# Fitting a minibinder to arsenate reductase

The starting design is a 91-residue minibinder that rests two helices against arsenate reductase from Pseudomonadota.

Target sequence: MITVYGIKNCDTCRNALKALKAQGREHSFHDLRADGLSEAEVTRWLQSAGWEKLLNRRGTTWRKLPEAEREDLDEGKVKRLMLEQPTLIKRPVFEVSGEVVVGFDAAAKERLEKLCAG

Starting binder: GLPNMKVEFTVKRKGLPDMDVVFEMVDDKFSIEVTADSIKEEDIEKAIELILDKLLEEVEKRGRKGFDEYFDNRDDEFFEKLKRQLRKFIN

Structure prediction before any mutation:
Amino acid sequence: MITVYGIKNCDTCRNALKALKAQGREHSFHDLRADGLSEAEVTRWLQSAGWEKLLNRRGTTWRKLPEAEREDLDEGKVKRLMLEQPTLIKRPVFEVSGEVVVGFDAAAKERLEKLCAG
Amino acid sequence: GLPNMKVEFTVKRKGLPDMDVVFEMVDDKFSIEVTADSIKEEDIEKAIELILDKLLEEVEKRGRKGFDEYFDNRDDEFFEKLKRQLRKFIN
């Protein structure tokens, strides 16, 4: 069982879901906007992947944050920002067999294949 | 969807080559092309950030509502396409 966290309209999330379906992989989708975001979820992802990997600096939410909010980053500050604005979390996030995979680039795909092959 | 548009600009930053960017939207699909002189691999992510900041600024000047959401739904695609474009010019 793979849990995919993301945002319904995000192209990368849609591509990930299509790939899992095409591979016949059992999965569920958790929409961060529609289904919410808990502190427990963000804590697990931060502990597993680290805040530097989890933080989305590519979108407009980050680019529009006040400069002070973007400085002096640590896990606690990043957790607060992500809970306030979930689009600051890289998408998708996968949870599978107690492991966390962030994003859907080549490295993420390879890791998912290894975790699902077991 | 978003209206069709074409945006051209140059990004200039001390320590980086000038980067000429052509961005186009046609039928809700985008294309982006970059031309630059030699760039260092270590500078590629900074170059991407500068290009994207300028792109968002230029589109905002043209009053294109909805571009932020369009971009955010595809931010990885923008980033990866720019990365591929810029890697053509690595020293």

All structures and outcomes here come from computational prediction, and none is measured.

On binder helix 1, Glu49, Leu52 and Asp53 surround target Arg63, while Leu56 touches target Thr60. Helix 2 covers more ground. Its Asp68, Phe71 and Asp72 gather around target Thr60, its Asn73 and Arg74 meet target Asp11, and its Asp75, Asp76, Phe79 and Glu80 engage Arg58 in a target loop.

Every substitution is made in the binder, on the running best.

## Step 1: Asp72Glu and Phe79Glu

Introduced into the starting design, Asp72Glu and Phe79Glu produce a predicted loss in binding. Binder Asp72 hydrogen-bonds to the side chain and backbone of target Thr60, and binder Phe79 lies against target Arg58. The variant cannot be placed reliably, so its contacts are unknown. Either substitution could be responsible, and neither is kept.

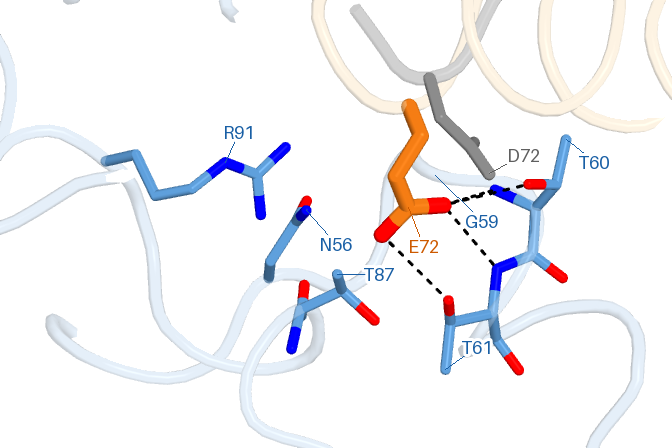
Asp72Glu near target Thr60 and Arg91, with the old side chain gray, the new one orange and target residues blue. In every panel, a dashed line is a polar contact in that particular model; only those that persist from model to model count as bonds in the text.

## Step 2: Phe79Gln

The model estimates that Phe79Gln alone greatly diminishes binding, so it is dropped. No dependable bound structure emerges. An aromatic ring offers arginine a broad, electron-rich face, and glutamine probably cannot give target Arg58 the same support.

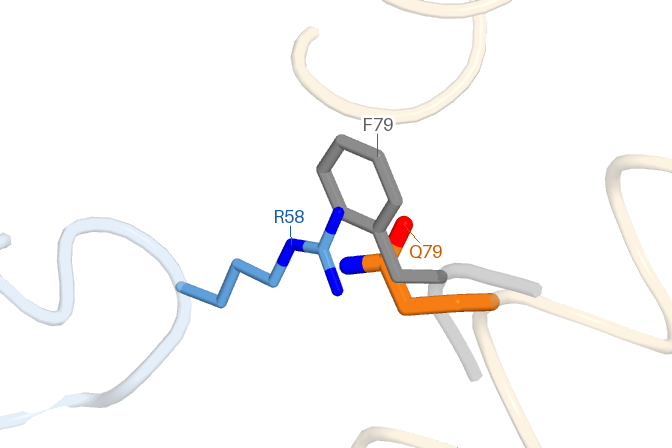
Phe79Gln beside target Arg58.

## Step 3: Glu49Asp and Leu56Thr

Versus the running best, the variant with Glu49Asp and Leu56Thr is predicted to bind about equally well. Binder Asp49 keeps the salt bridge to target Arg63 and adds a backbone hydrogen bond, while the smaller Thr56 loses target Thr60. Elsewhere, binder Glu60 pairs with target Lys64. Gains and losses may cancel, and the pair is not retained.

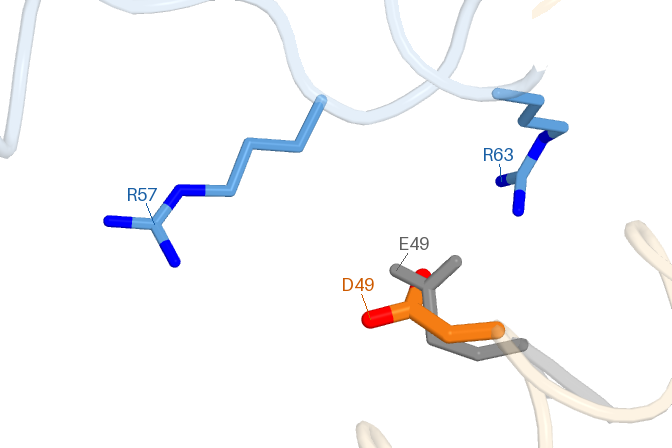
Glu49Asp with target Arg57 and Arg63.

## Step 4: Phe79Trp and Glu80Trp

Within helix 2, Phe79Trp and Glu80Trp have a roughly neutral influence on modelled binding. Binder Trp79 still leans on target Arg58, whereas Trp80 gives up the salt bridge to it and finds no lasting partner. This suggests that another aromatic ring can serve at 79 and that the bridge is dispensable. The starting design stays.

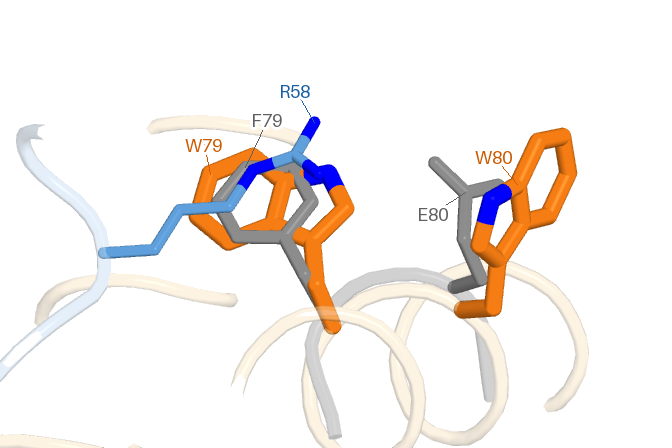
Phe79Trp and Glu80Trp with target Arg58.

## Step 5: Leu52Lys and Asn73Thr

Introduced together, Leu52Lys and Asn73Thr produce a large predicted loss and are discarded. Originally, binder Leu52 touches target Arg63, while binder Asn73 fits against target Asn9 and Cys10. The variant's placement is uncertain. Lysine might repel the arginine, or branched threonine might disturb the backbone hydrogen bond to target Asp11.

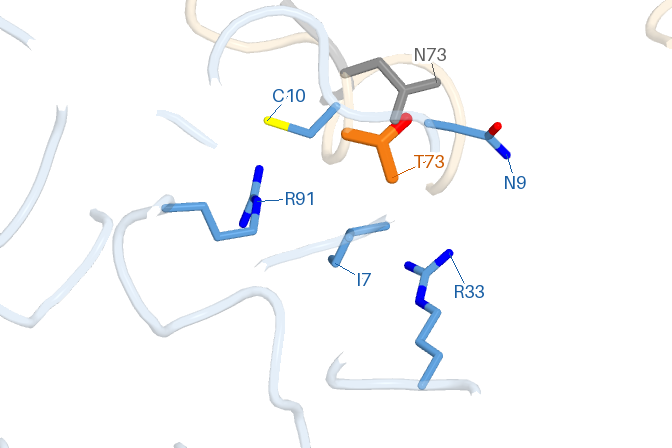
Asn73Thr near target Asn9, Cys10 and Arg91.

## Step 6: Leu52Trp and Arg74His

By the model's estimate, Leu52Trp with Arg74His diminishes binding, so neither is kept. Tryptophan may be too bulky for leucine's place against target Arg63. Histidine, shorter and mostly neutral, is unlikely to preserve binder Arg74's salt bridge to target Asp11. Without a trustworthy complex, both explanations remain conjecture.

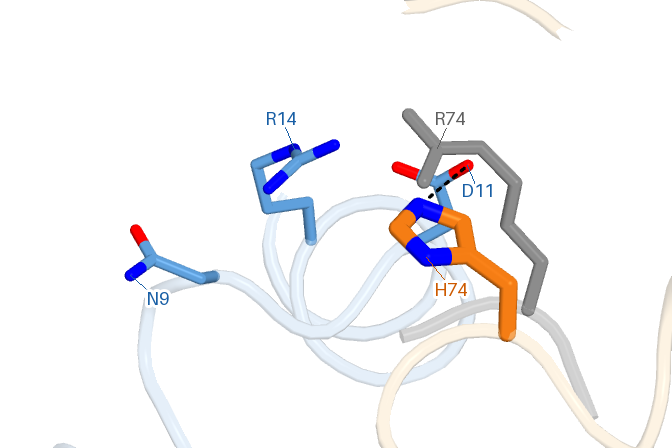
Arg74His with target Asn9, Asp11 and Arg14.

## Step 7: Phe71Val

Versus the running best, the Phe71Val variant is predicted to bind worse and is set aside. Binder Phe71 covers target Gly59 and Thr60, where glycine's lack of a side chain lets a ring approach the backbone. Valine probably cannot reach that surface, although the new arrangement is unresolved.

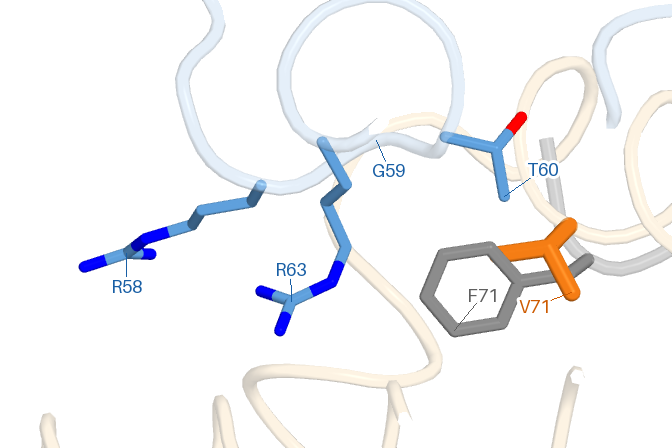
Phe71Val near target Gly59 and Thr60.

## Step 8: Asp75Glu

Within helix 2, Asp75Glu strongly favors predicted binding and enters the running best. Like aspartate, glutamate hydrogen-bonds to target Asn56, touches target Arg58 and forms a salt bridge with target Arg91, but it also reaches target Gly59. Its extra methylene plausibly lets the same charge sit more comfortably among these loop residues. Nearby, binder Asp76 gains a hydrogen bond to target Thr12, and binder Glu80 releases target Arg58.

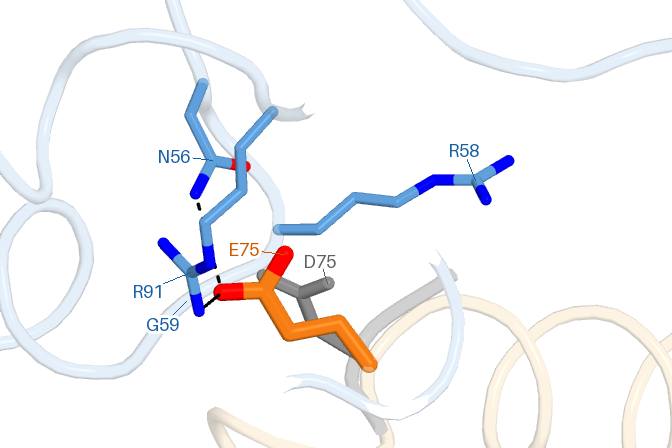
Asp75Glu among target Asn56, Arg58, Gly59 and Arg91.

## Step 9: Glu49Asn

Introduced into the new running best, Glu49Asn produces a predicted gain in binding and is carried forward. A hydrogen bond replaces the salt bridge to target Arg63. Binder Glu80 regains target Arg58, while binder Glu75 slips off target Gly59. These contacts do not clearly explain the gain, but evidently position 49 need not be charged.

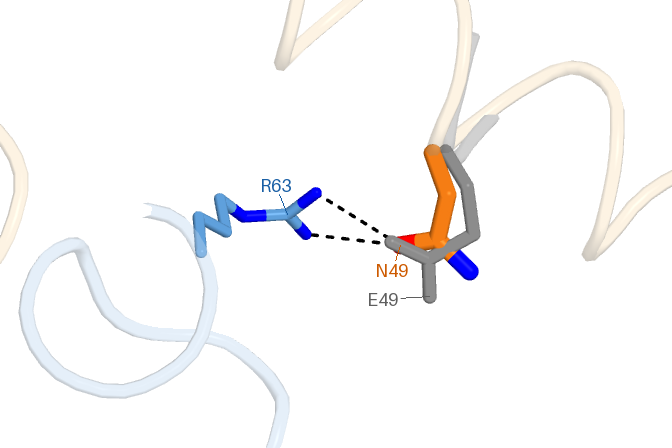
Glu49Asn beside target Arg63.

## Step 10: Leu52Phe and Phe79Leu

The model estimates that Leu52Phe and Phe79Leu sharply diminish binding, and both are dropped. Binder Phe52 touches target Thr60 as well as Arg63, and binder Leu79 still meets target Arg58. However, binder Phe71 loses target Gly59, and the Glu80 salt bridge opens. Crowding at 52 or the missing ring at 79 could be the cause; a contact can persist yet be a poorer fit.

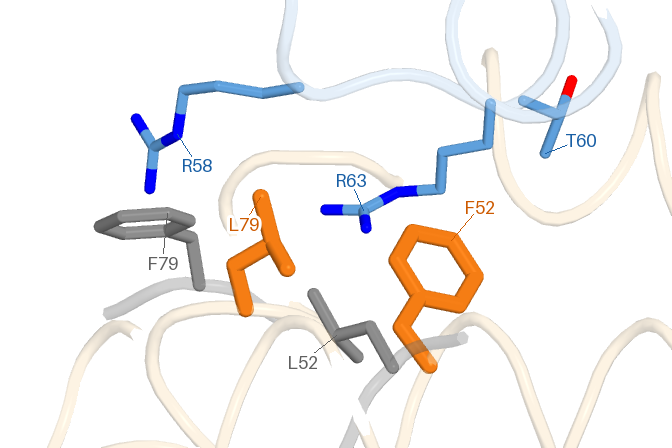
Leu52Phe and Phe79Leu with target Arg58, Thr60 and Arg63.

## Step 11: Asp72Thr

Compared with the running best, the Asp72Thr variant is expected to bind worse, so aspartate stays. Threonine keeps the backbone hydrogen bond to target Arg91 but loses every contact with target Thr60, which binder Asp68 also leaves. Aspartate's short carboxylate seems well suited to accepting hydrogen bonds from both the hydroxyl and the backbone of that target residue.

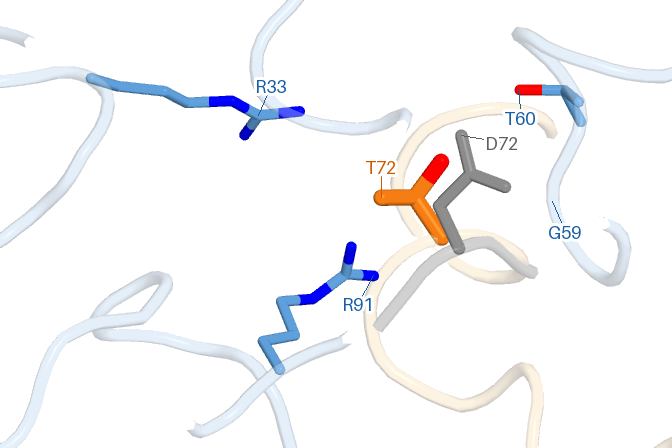
Asp72Thr near target Gly59, Thr60 and Arg91.

## Step 12: Asn73Ser and Glu77Tyr

Within helix 2, Asn73Ser and Glu77Tyr disfavor modelled binding and are not kept. Binder Tyr77 removes a negative charge near target Asp11 and hydrogen-bonds to target Asn15, which looks helpful. Yet binder Ser73, though still bonded to the Asp11 backbone, loses target Asn9 and Cys10, and binder Asp76 loses target Thr12. Those losses may outweigh the electrostatic relief.

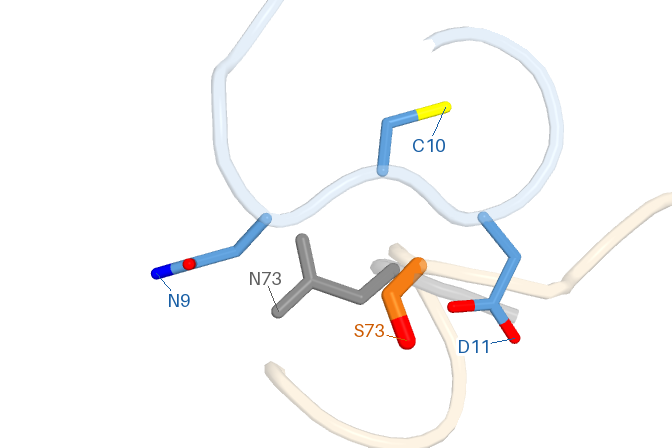
Asn73Ser with target Asn9, Cys10 and Asp11.

## Step 13: Asn49Glu and Asp53Arg

Introduced into the running best, Asn49Glu and Asp53Arg produce a large computed loss in binding and are rejected. Where binder Asp53 forms a salt bridge with target Arg63, arginine puts a positive charge near target Arg63 and Arg70. The restored binder Glu49 only grazes Arg63, losing asparagine's hydrogen bond. Repulsion likely adds to the cost of reversing step 9.

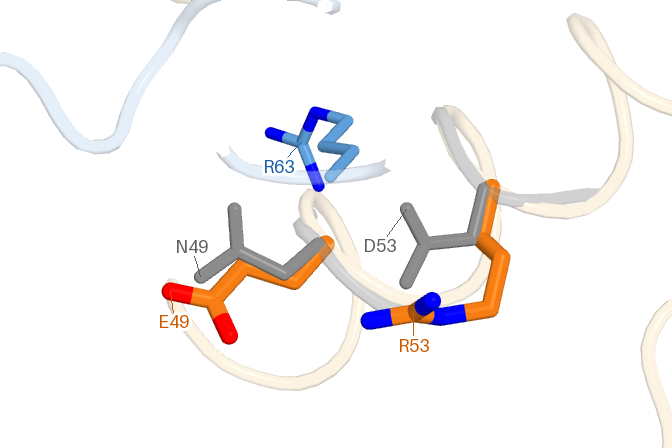
Asp53Arg and Asn49Glu around target Arg63.

## Step 14: Leu52Ile and Arg64Val

The model estimates that Leu52Ile and Arg64Val boost binding, and both join the running best. Isoleucine keeps leucine's contact with target Arg63, with the same size but different branching. Binder position 64 lies in a loop and has no stable target contact before or after. Binder Glu75 returns to target Gly59 as binder Glu80 leaves target Arg58. The contacts offer no clear explanation, and neither substitution can be credited alone.

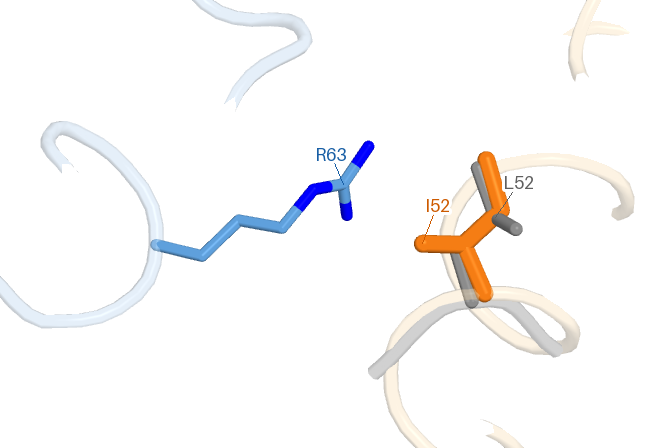
Leu52Ile beside target Arg63.

## Step 15: Phe79Asp

Versus the running best, the Phe79Asp variant is predicted to bind worse, so phenylalanine remains. Aspartate stays against target Arg58 and forms a salt bridge, but binder Asp76 loses its own, and binder Lys83 brings a positive charge close to that arginine. The design apparently sacrifices a ring merely to relocate a salt bridge.

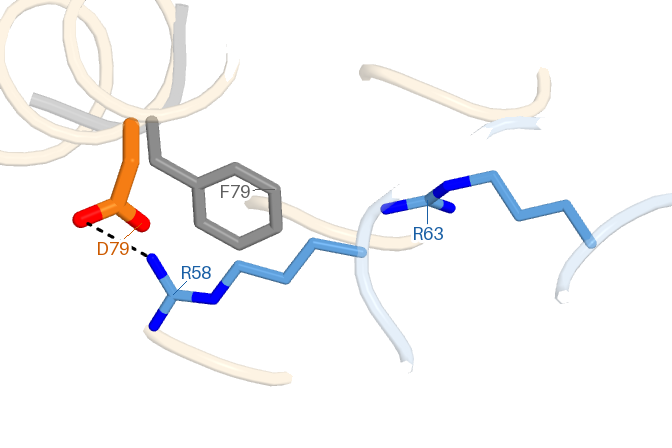
Phe79Asp with target Arg58 and Arg63.

## Step 16: Gly63His

In a binder loop, Gly63His has an essentially neutral influence on predicted binding. Neither residue engages the target consistently, which probably explains the indifference. Glycine stays.

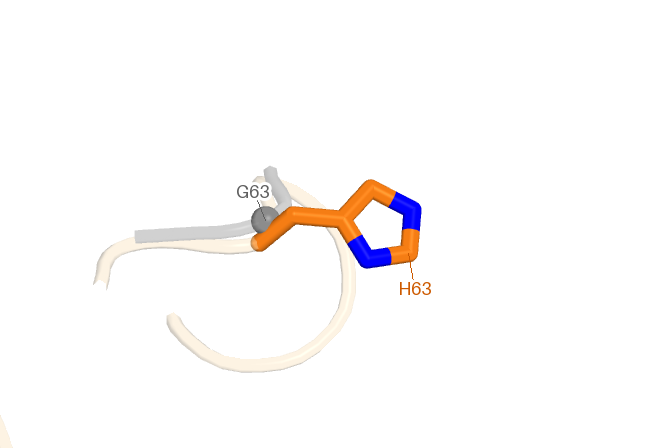
Gly63His, with no target residue close enough to draw.

## What this target wants from a binder

The overall best comes from step 14 and carries Glu49Asn, Leu52Ile, Arg64Val and Asp75Glu. It is predicted to bind far better than the start, with a confidently modelled interface.

Final binder: GLPNMKVEFTVKRKGLPDMDVVFEMVDDKFSIEVTADSIKEEDIEKAINLIIDKLLEEVEKRGVKGFDEYFDNREDEFFEKLKRQLRKFIN

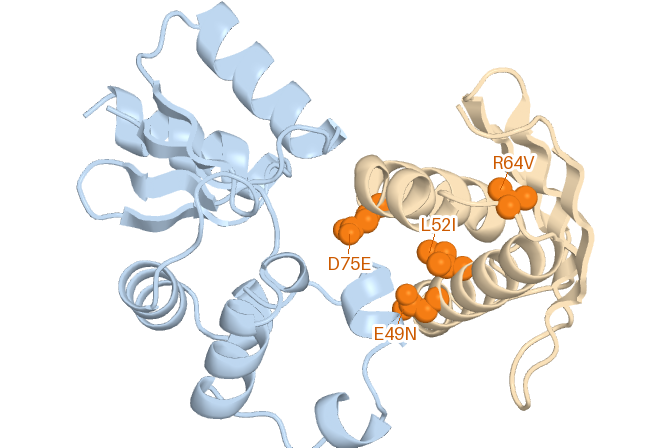
The final complex, with the target pale blue, the binder pale orange and side chains that differ from the start as orange spheres.

The predictions favor well-placed acids and aromatic rings against this arginine-rich site. On binder helix 2, they call for glutamate at 75 to reach target Asn56 and Arg91, and aspartate at 72 to hold target Thr60. They favor phenylalanine at 71 over target Gly59 and Thr60, and an aromatic ring at 79 against target Arg58. Binder Asn73 also appears worth preserving, though it is only ever changed alongside another residue.

On helix 1, the favored setting for target Arg63 is asparagine at 49, a medium-sized aliphatic side chain at 52 and an acid at 53, the last two inferred from paired substitutions. The predictions argue against placing positive charge beside target Arg63, putting bulky rings at binder position 52, or removing the rings at 71 and 79, even where a new salt bridge results.